# Reading a helical binder against a START-like domain, one replacement at a time

## The two chains and their contact site

The target is a START-like domain-containing protein from Porphyromonas sp., and the sequence may cover just one domain of it.

Target sequence: MAHREYKLEYSLERASFAPLWNMLSTDEGLSRWMDCQVCSSNGITRFQWSFNEIDEAHVQISVDKKTVRFRWLNKDGGFSFEVTDSELTKDFTLIIKGDCDEEDYESDIFIWEKQVERLIHLLGLHLS

The binder is a small helical protein of 82 residues.

Starting binder sequence: MPSKEEVKRIAKEAFEAIDGLQEIMAKRDLSPEDYRMAEFYLEQMREYARQLQRLGGGSRFLDFLIRVADRYANELARRLAQ

The two are predicted to dock like this:
């Protein structure tokens, strides 16, 4: 089983940090754009993808580094968000890092693309 | 393996149905033709989900496909009630 890591970057024109950060760092925010029930307690975030499909992850949030990191409890890997800003354009970049089996790579990328498009829509932005 | 390649083929076809449905549902107002096409894409997504379930199920994409189909079905029903 070949395992693959990936990094996706999305430039967010005219984004405001606080609304974006709220969407990335809170259960309510994540639930809206990732289309799942998200509940956190005691440093563990529970993602309910469907009635019978649940994953749990350790969550680490660093406002200083503008990162949110999820590490799966009972399997290798996880995913993370990082927000950076360009001194040149003043736009924010959303960086998503994740991993999957090689056979799932194309679908994982498609899923993230659709979820980010929903995030952009909910924030009232346009992807550049 | 034939089943792995069939899963990939079905997923790629489902990508197109999702994109088509999303494009329609992004409109503020839906025409009668838009409603018919949205229902068509939604039924395609459901059929692809059934095909993936028969080939083994239990994938991240299958879960996503079901969630998105459910969300758009609910939104379509909401717009029809307006």
């Amino acid at each position: 089983m070949a395992h693959r890591e990936y990094k996706l970057e999305y430039s967010l024109e005219r984004a405001s940090f606080a609304p974006l950060w709220n969407m990335l760092s809170t259960d309510e925010g994540l639930s809206r754009w990732m289309d799942c029930q998200v509940c956190s307690s005691n440093g563990i975030t529970r993602f309910q993808w469907s009635f019978n499909e649940i994953d749990e992850a350790h969550v680490q949030i660093s406002v200083d580094k503008k990162t949110v990191r999820f590490r799966w409890l009972n399997k290798d890997g996880g995913f993370s968000f990082e927000v950076t800003d360009s001194e040149l354009t003043k736009d924010f970049t959303l960086i998503i890092k994740g991993d999957c089996d090689e056979e799932d790579y194309e679908s994982d990328i498609f899923i993230w693309e659709k979820q980010v498009e929903r995030l952009i829509h909910l924030l009232g932005l346009h992807l550049s | 393996m034939p089943s792995k390649e069939e899963v990939k083929r079905i997923a790629k076809e489902a990508f197109e149905a999702i994109d088509g449905l999303q494009e329609i549902m992004a409109k503020r107002d839906l025409s009668p033709e838009d409603y018919r096409m949205a229902e068509f894409y939604l039924e395609q997504m459901r059929e692809y989900a059934r095909q993936l379930q028969r080939l083994g199920g239990g994938s991240r994409f299958l879960d996503f496909l079901i969630r998105v189909a459910d969300r758009y079905a609910n939104e379509l029903a909401r717009r029809l009630a307006q």

Both the structures and the outcomes below are computed, by modelling each complex and judging its interface; nothing here is measured.

In the starting model, binder helices 1 and 3 make the contacts. They lie mainly against a target helix that presents Glu106, Ser107, Asp108, Phe110, Ile111, Lys114, Glu117 and Arg118. This surface mixes a greasy centre, Phe110 and Ile111, with charged residues of both signs. Target Trp49 and Glu53, on a strand, and Asp35, in a loop, complete the site.

From binder helix 1, Phe15 packs against Glu106, Ser107 and Phe110, and Ile18 against Phe110. Asp19 forms a salt bridge with Lys114, Gln22 hydrogen-bonds to Lys114 and Glu117, and Lys4 and Lys12 pair with Glu103 and Glu106. From binder helix 3, Phe61 and Phe64 cover the greasy centre, Arg60 pairs with Asp108, and Arg67 hydrogen-bonds to the backbone of Asp35 while packing on Trp49. Arg71 pairs with Asp35 although Arg118, also positive, is close by. Asp63 sits near Glu53, another pair of like charges.

Each trial changes the working design, meaning the best design so far, and is compared with it.

## From His121 to Trp49

Q: Binder residue 26, late in helix 1, is a small alanine with no steady target contact. What does p.Ala26Tyr do?

A: The replacement is predicted to improve binding, and it becomes part of the working design. Tyr26 now packs on target His121, which Ala26 does not reach. The likely reason is size: a large aromatic side chain can cover a surface that a methyl group leaves open. Elsewhere, Phe61 gains contact with Phe110, while Gln22 loses its hydrogen bond to Lys114 and Phe64 its contact with Phe110.

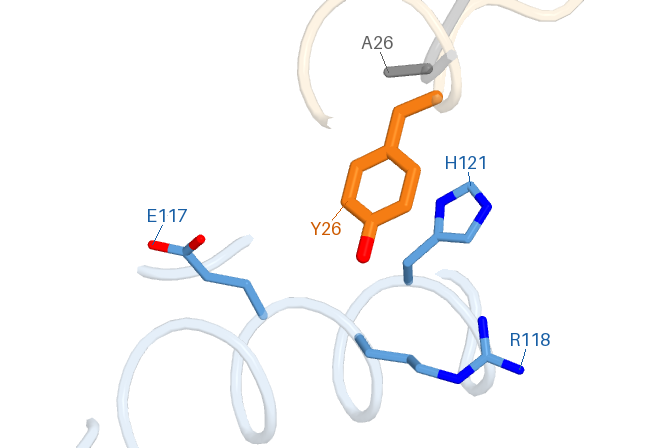
Close-up of p.Ala26Tyr with target residues Glu117, Arg118 and His121; the old side chain is gray, the new one orange and the target's residues blue. Only one of the repeated predictions is pictured each time, with dashes for its possible hydrogen bonds; a bond that most other predictions lack is treated as absent in the text.

Q: Phe64, in helix 3, packs on target Ile111 and Lys114. What follows from p.Phe64Met?

A: Predicted affinity is far lower, so the working design keeps Phe64. The model no longer settles on a dependable placement for the binder, which leaves no new contacts to interpret. Methionine is also greasy, so greasiness alone does not seem to be enough here; the flat aromatic ring probably matters.

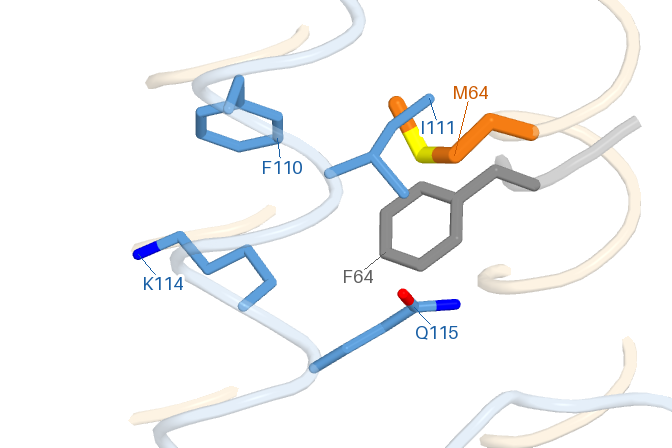
Close-up of p.Phe64Met with target residues Phe110, Ile111, Lys114 and Gln115.

Q: Tyr26 packs on His121. How does p.Tyr26Leu compare?

A: Predicted binding is essentially unchanged, and the working design retains Tyr26. Leu26 still packs on His121, and Gln22 gains a hydrogen bond to the backbone of Lys114. It seems that greasy bulk can serve at this position without an aromatic ring or a hydroxyl group.

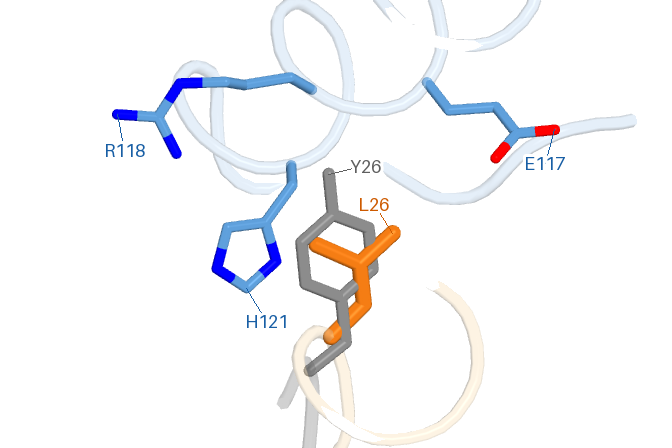
Close-up of p.Tyr26Leu with target residues Glu117, Arg118 and His121.

Q: Gln22 hydrogen-bonds to Glu117, and Asp63 lies close to Glu53, which is also negative. What happens when p.Gln22Val and p.Asp63Ser are made together?

A: The pair is predicted to be tolerated, with no clear gain or loss, and the working design stays as it is. Val22 hardly meets Glu117, having no polar group to bond with it. Ser63 removes the like-charge pair, packs on Trp49 and hydrogen-bonds to Ser50. Arg60 gives up its salt bridge with Asp108 for contact with Trp49, Arg67 gains contact with Cys36, and Phe61 and Arg71 lose their packing on Phe110 and Asp35. Gains and losses may roughly cancel, but the pair cannot show what either replacement does alone.

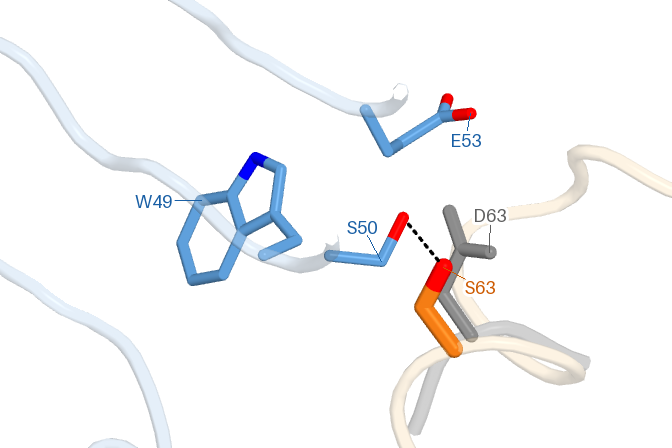
Close-up of p.Asp63Ser with target residues Trp49, Ser50 and Glu53.

Q: Phe61 packs on Ser107, Phe110 and Ile111. What does p.Phe61Ile do?

A: It is predicted to impair binding, and Phe61 stays. Ile61 makes only marginal contact with Ser107 and Ile111 and none listed with Phe110. The smaller side chain, without a ring, probably fills less of the space over this greasy patch.

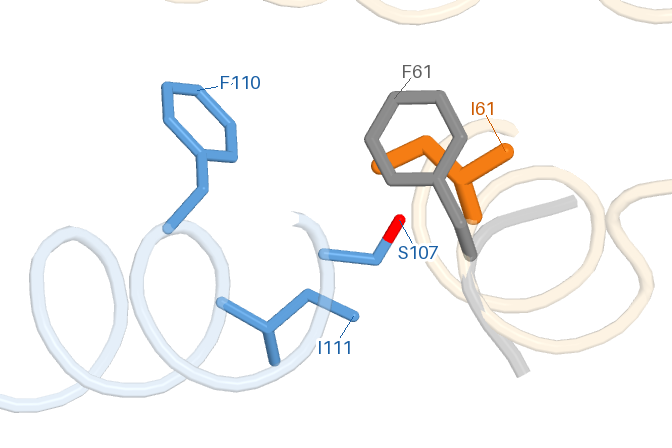
Close-up of p.Phe61Ile with target residues Ser107, Phe110 and Ile111.

## Asp35, Arg118 and the Phe110 to Lys114 stretch

Q: Tyr26 packs on His121, and Arg71, in helix 3, packs on Asp35 and Arg118 while pairing with Asp35. What is the effect of p.Tyr26His with p.Arg71Trp?

A: Together they are predicted to be severely damaging, and neither is kept. No reliable placement emerges from the model, so the new contacts of His26 and Trp71 are unknown. Tryptophan cannot replace the positive charge that Arg71 offers Asp35, which may contribute, but the two effects are not separated.

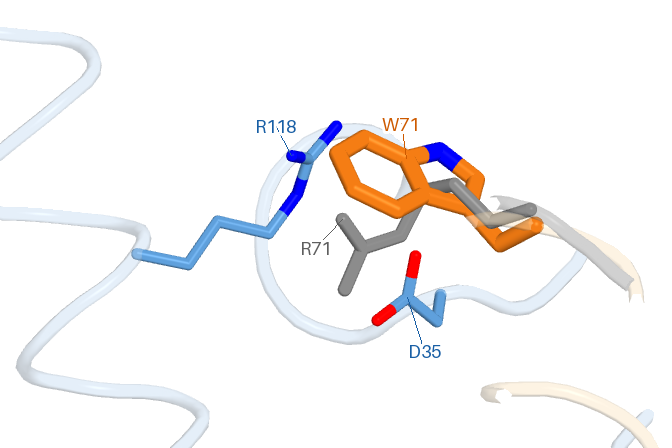
Close-up of p.Arg71Trp, laid onto the earlier design's pose, with target residues Asp35 and Arg118.

Q: Asp19 packs on Phe110 and forms a salt bridge with Lys114. What happens if p.Asp19Ile is combined with p.Arg71Tyr?

A: Predicted binding is greatly reduced, and the working design is unchanged. Again the modelled placement is unreliable. Both replacements remove a charge that has an opposite partner on the target, Lys114 for Asp19 and Asp35 for Arg71, which is a plausible reason for the loss. The share due to each remains open.

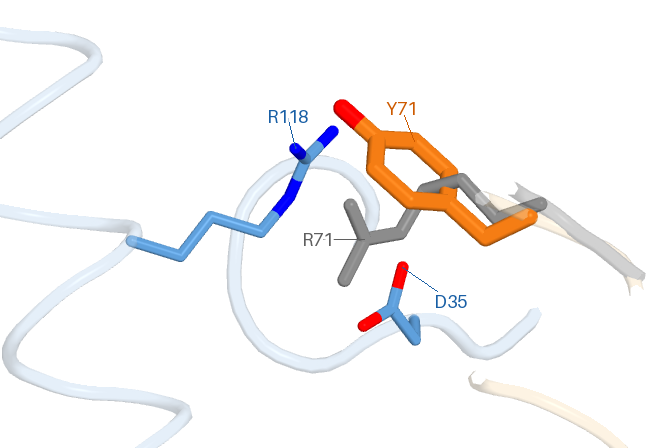
Close-up of p.Arg71Tyr, laid onto the earlier design's pose, with target residues Asp35 and Arg118.

Q: Ile18, in helix 1, packs on Phe110 and Lys114. Does p.Ile18Leu, a swap between side chains of the same size and greasiness, matter?

A: Yes: predicted affinity is much lower, and Ile18 stays. Leu18 still touches Phe110 and Lys114, so its own contacts do not explain the drop. The changes lie around it: Lys12 loses its salt bridge with Glu106, Phe15 loses Glu106 and Ser107, and Asp19 comes close to Glu117, a like charge. A slightly different side-chain shape may disturb how the helix sits, though that is only an inference.

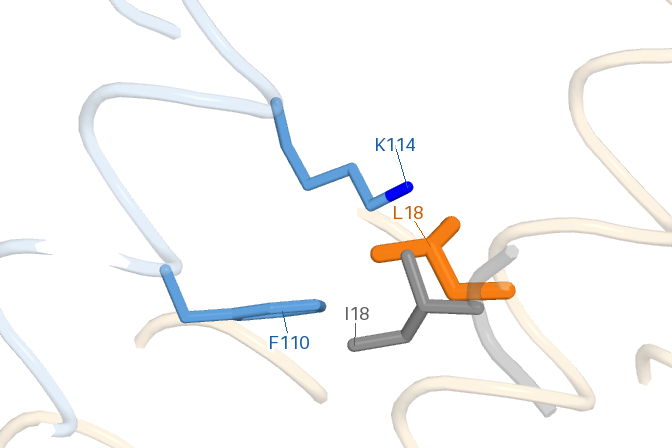
Close-up of p.Ile18Leu with target residues Phe110 and Lys114.

Q: Lys12 forms a salt bridge with Glu106. What comes of p.Lys12Asn together with p.Tyr26Ala, which restores the small residue at 26?

A: The combination is predicted to impair binding, and the working design keeps Lys12 and Tyr26. The binder takes a different pose, in which Asn12 packs on Phe110 and hydrogen-bonds to Lys114, while Ala26 has no steady contact. Losing both a charge opposite Glu106 and the bulk near His121 may explain the result, but the altered pose makes any division between them uncertain.

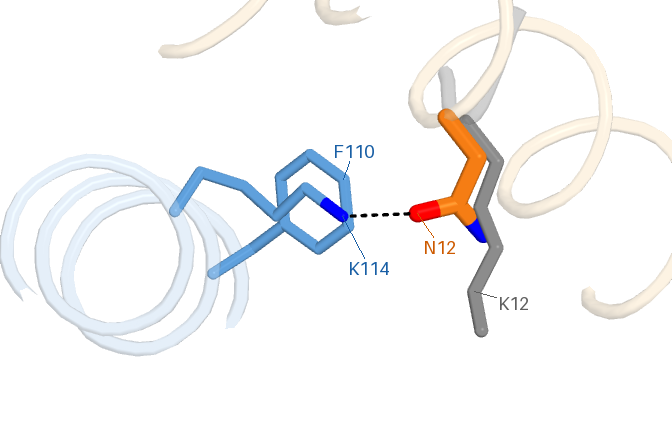
Close-up of p.Lys12Asn, with the old binder laid onto the new pose, and target residues Phe110 and Lys114.

Q: What do p.Phe61Leu and p.Arg71Tyr do as a pair, one over the greasy patch and the other beside Asp35?

A: They are predicted to be strongly damaging, so both original residues remain. Leu61 only grazes Ser107 and Ile111, and its contact with Phe110 is gone. Tyr71 packs on Arg118 but no longer engages Asp35. Phe15 also loses Ser107, and Asp19 loses Phe110. Reduced bulk at 61 and a missing positive charge at 71 are both reasonable suspects.

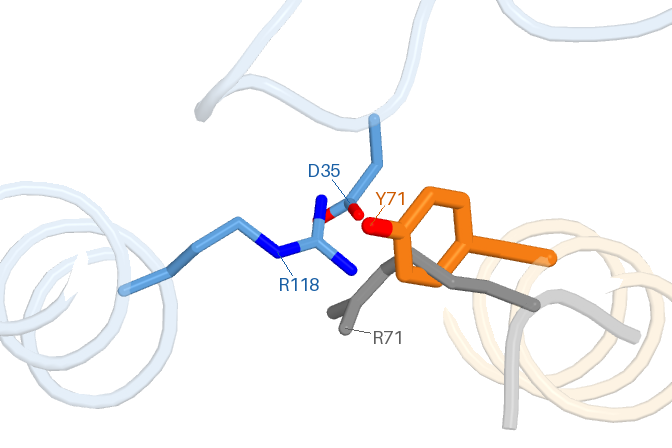
Close-up of p.Arg71Tyr with target residues Asp35 and Arg118.

Q: What if p.Ile18Asp places a negative charge near Lys114, alongside p.Tyr26Leu?

A: Predicted binding falls sharply, and the working design stands. Asp18 does form a salt bridge with Lys114 and still packs on it and Phe110, but it also lies close to Glu117, another negative residue. Leu26 has no steady contact this time. Lys12 loses its salt bridge with Glu106, and Phe15 exchanges Glu106 and Ser107 for Glu113; Lys8 reaches Glu106 and Phe64 reaches Phe110. Since p.Tyr26Leu alone changes little, suspicion falls on Asp18, whose charge suits Lys114 but not Glu117.

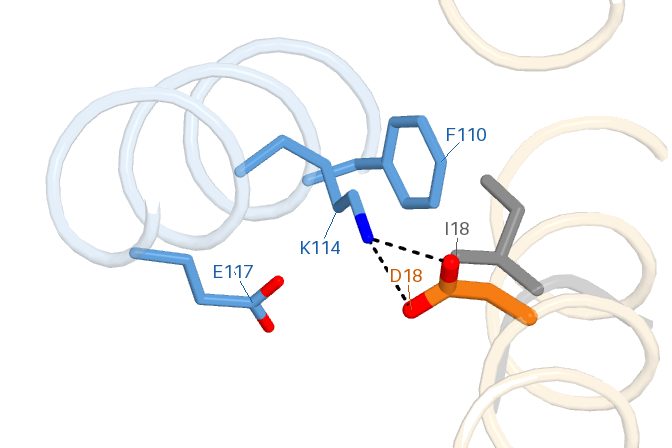
Close-up of p.Ile18Asp, with the old binder laid onto the new pose, and target residues Phe110, Lys114 and Glu117.

## The Phe110 stretch and its charged rim

Q: Phe15 packs on Glu106, Ser107 and Phe110, with Ile18 one turn further along. What happens when p.Phe15Met and p.Ile18Phe move the aromatic ring from one position to the other?

A: Predicted affinity is about the same, and the working design does not change. Met15 keeps Ser107 and Phe110 but loses Glu106, while Phe18 keeps both Phe110 and Lys114. Asp19 loses its packing on Phe110 and Arg60 its salt bridge with Asp108; Arg60 gains Trp49, and Phe64 gains Gln115. The pair still offers greasy bulk to Phe110, which may be why it is tolerated.

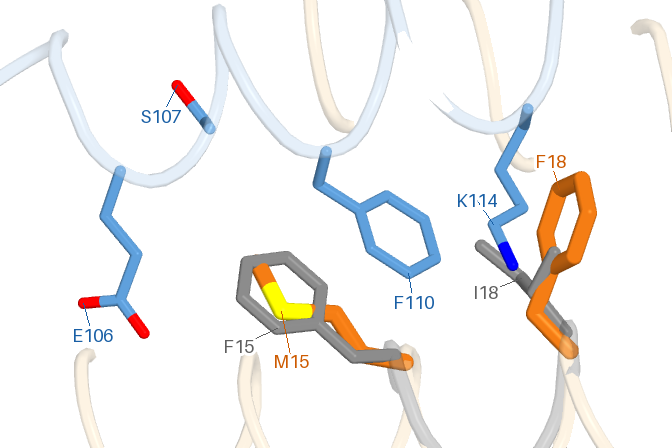
Close-up of p.Phe15Met and p.Ile18Phe with target residues Glu106, Ser107, Phe110 and Lys114.

Q: What is the result of p.Phe15Leu with p.Asp19Ile?

A: The pair is predicted to be highly damaging, and neither replacement is carried forward. The model gives no trustworthy placement for these side chains. Ile19 cannot supply the negative charge that Asp19 offers Lys114, a likely contributor, but the part played by Leu15 cannot be isolated.

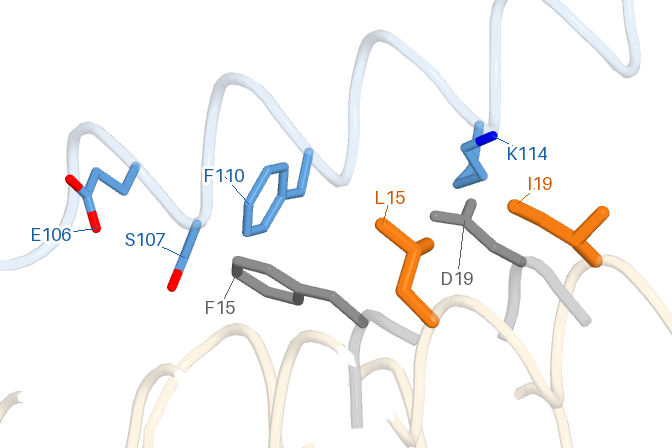
Close-up of p.Phe15Leu and p.Asp19Ile with target residues Glu106, Ser107, Phe110 and Lys114.

Q: How does the interface respond to p.Asp19Ser and p.Arg60Lys, where one replacement removes a charge and the other keeps it?

A: Binding is predicted to be much weaker, so Asp19 and Arg60 remain. Lys60 retains both the salt bridge with Asp108 and the contact with Ile111. Ser19 hydrogen-bonds to Lys114, but without a charge. Lys12 also loses its salt bridge with Glu106, and Phe15 trades Glu106 and Ser107 for Lys114. The lost charge at 19 looks the likelier cause, though this pair alone does not prove it.

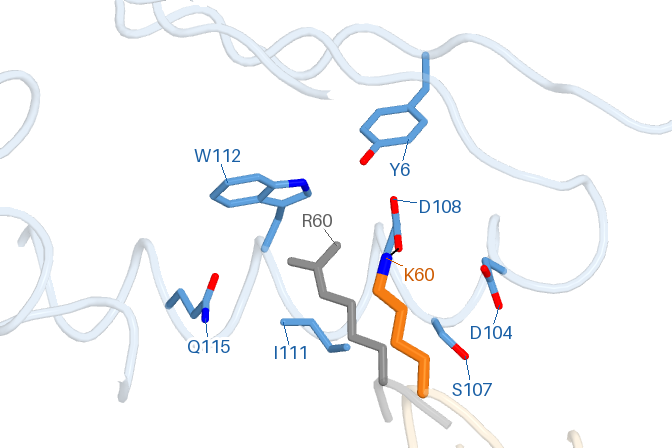
Close-up of p.Arg60Lys with target residues Tyr6, Asp104, Ser107, Asp108, Ile111, Trp112 and Gln115.

Q: What do p.Tyr26Asn and p.Phe64Trp do together?

A: Predicted binding is far poorer, and the working design keeps both aromatic residues. Asn26, smaller and more polar, scarcely meets His121. Trp64 touches Phe110, Ile111 and Lys114, more than Phe64 does, so a count of its neighbours does not explain the loss. Phe15 loses Ser107, Phe61 loses Phe110 and Arg71 loses its packing on Asp35. The larger Trp64 may crowd its surroundings, but Asn26 could be equally to blame.

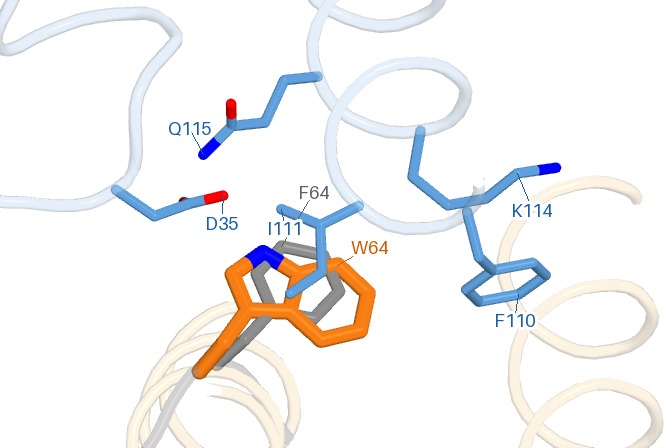
Close-up of p.Phe64Trp with target residues Asp35, Phe110, Ile111, Lys114 and Gln115.

Q: Arg67 packs on Trp49 and hydrogen-bonds to the backbone of Asp35 and Trp49. What follows from p.Phe61Leu with p.Arg67Phe?

A: This pair is predicted to reduce affinity, and it is not adopted. Phe67 packs on Asp35 and Cys36 but cannot make the side-chain hydrogen bonds of Arg67. Leu61 again makes only slight contact with Ser107 and Ile111. Phe64 gains Asp35, whereas Arg71 loses its packing there. The lost hydrogen bonds and the smaller residue at 61 may both count.

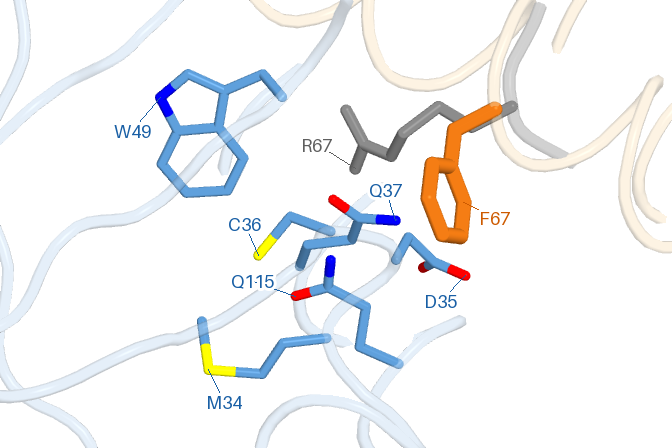
Close-up of p.Arg67Phe with target residues Met34, Asp35, Cys36, Gln37, Trp49 and Gln115.

Q: What if two positive residues exchange types, through p.Lys12Arg and p.Arg60Lys?

A: The exchange is predicted to be tolerated, with binding about level, and the working design is retained. Arg12 keeps the salt bridge with Glu106 and also packs on it; Lys60 keeps Asp108 and Ile111. Preserved charge is the simplest explanation. Because Lys60 is accepted here, p.Asp19Ser becomes the stronger suspect in the earlier pair that also contains p.Arg60Lys.

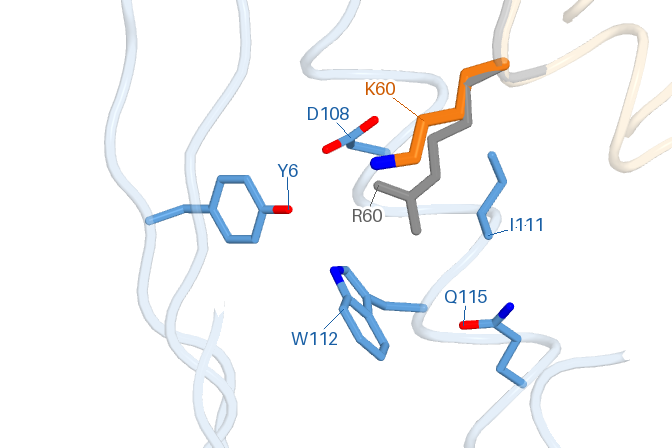
Close-up of p.Arg60Lys with target residues Tyr6, Asp108, Ile111, Trp112 and Gln115.

Q: What happens when p.Phe15Lys puts a charged chain near Phe110, while p.Leu21Ala trims a residue with no steady target contact?

A: The pair is predicted to be advantageous, and both replacements join Tyr26 in the working design. The contacts do not explain why. Lys15 keeps Phe110 but loses Glu106 and Ser107, Lys12 loses its salt bridge with Glu106, Asp19 loses its packing on Phe110, and Phe61 loses Ser107. Ala21, like Leu21, has no steady contact. The benefit belongs to the pair, since neither is tried alone.

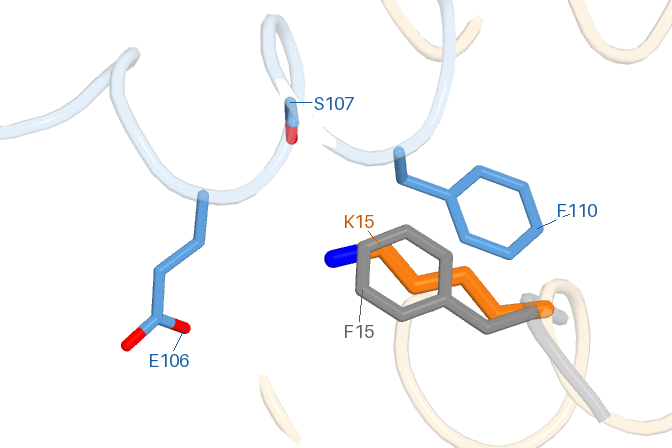
Close-up of p.Phe15Lys with target residues Glu106, Ser107 and Phe110.

Q: In this updated design, Arg60 pairs with Asp108, and Arg67 packs on Asp35 and Trp49 while bonding to the backbone of Asp35. What do p.Arg60Tyr and p.Arg67His do?

A: Together they are predicted to be severely damaging, and the working design keeps both arginines. The pose shifts. Tyr60 makes a hydrogen bond to Glu113 through its own backbone, not its side chain, and His67 has no steady contact. Arg71 also loses its packing on Asp35. Losing the positive charge opposite Asp108 is a probable factor, but the two replacements are not separated.

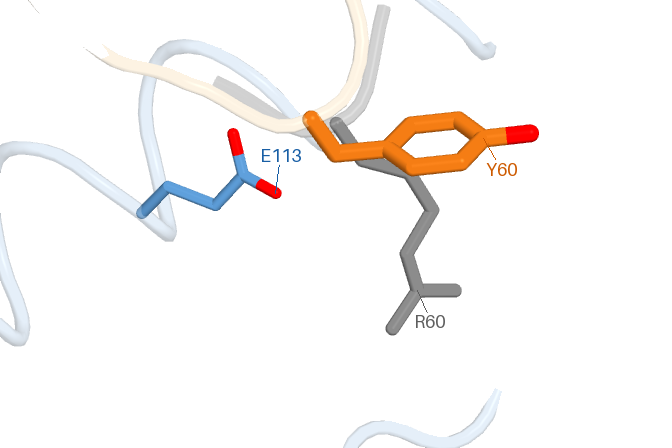
Close-up of p.Arg60Tyr, with the old binder laid onto the new pose, and target residue Glu113.

The overall best is therefore the starting design with p.Ala26Tyr, p.Phe15Lys and p.Leu21Ala, and its predicted binding is far better than the start's.

Final binder sequence: MPSKEEVKRIAKEAKEAIDGAQEIMYKRDLSPEDYRMAEFYLEQMREYARQLQRLGGGSRFLDFLIRVADRYANELARRLAQ

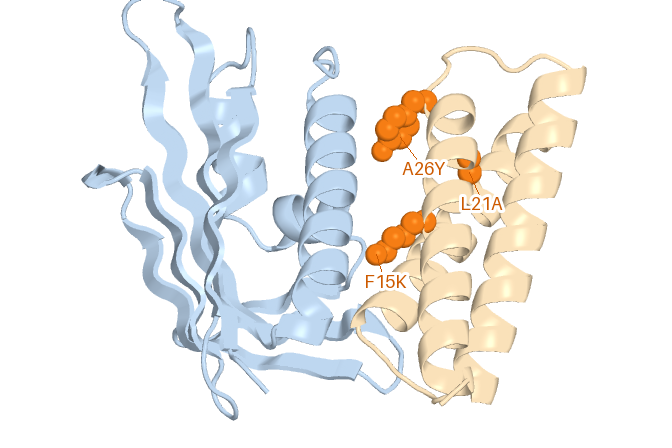
The whole final complex, with the target pale blue, the binder pale orange and the side chains that differ from the start shown as orange spheres.

## What this target wants from a binder

The predictions favor a greasy centre held by binder helices 1 and 3 and framed by well-matched charges. Over target Phe110, Ile111 and Lys114, they favor phenylalanine at binder positions 61 and 64. Isoleucine at 61 alone is worse, and leucine there appears only in losing pairs. Methionine at 64 alone is far worse; tryptophan also fails, but only alongside a change at 26.

Position 18 favors isoleucine. Leucine alone is surprisingly costly, aspartate fails in a pair, and phenylalanine is tolerated together with methionine at 15. Position 15 itself is more permissive: lysine belongs to the best design, though its own contribution is unknown. Near His121, position 26 favors bulk, with tyrosine and leucine about equal when compared directly.

Charges need the right partners. Aspartate at 19 suits Lys114, and every pair that removes it is far worse. Position 60 should stay positive to face Asp108, where lysine can stand in for arginine. Position 12 also accepts either positive residue, although its salt bridge with Glu106 is absent from the best design. Arginine at 67 suits the backbone of Asp35 and the face of Trp49, while arginine at 71 suits Asp35 despite the nearby Arg118. Aromatic replacements at 71 appear only in far worse pairs, so that warning is consistent but not isolated.

The predictions advise against shrinking the greasy residues at 61, removing the charges at 19 or 71, or adding a negative charge near Glu117. They also caution against judging a replacement by its own contacts alone: Leu18 keeps its neighbours and loses badly, while the pair containing Lys15 gives up contacts and gains.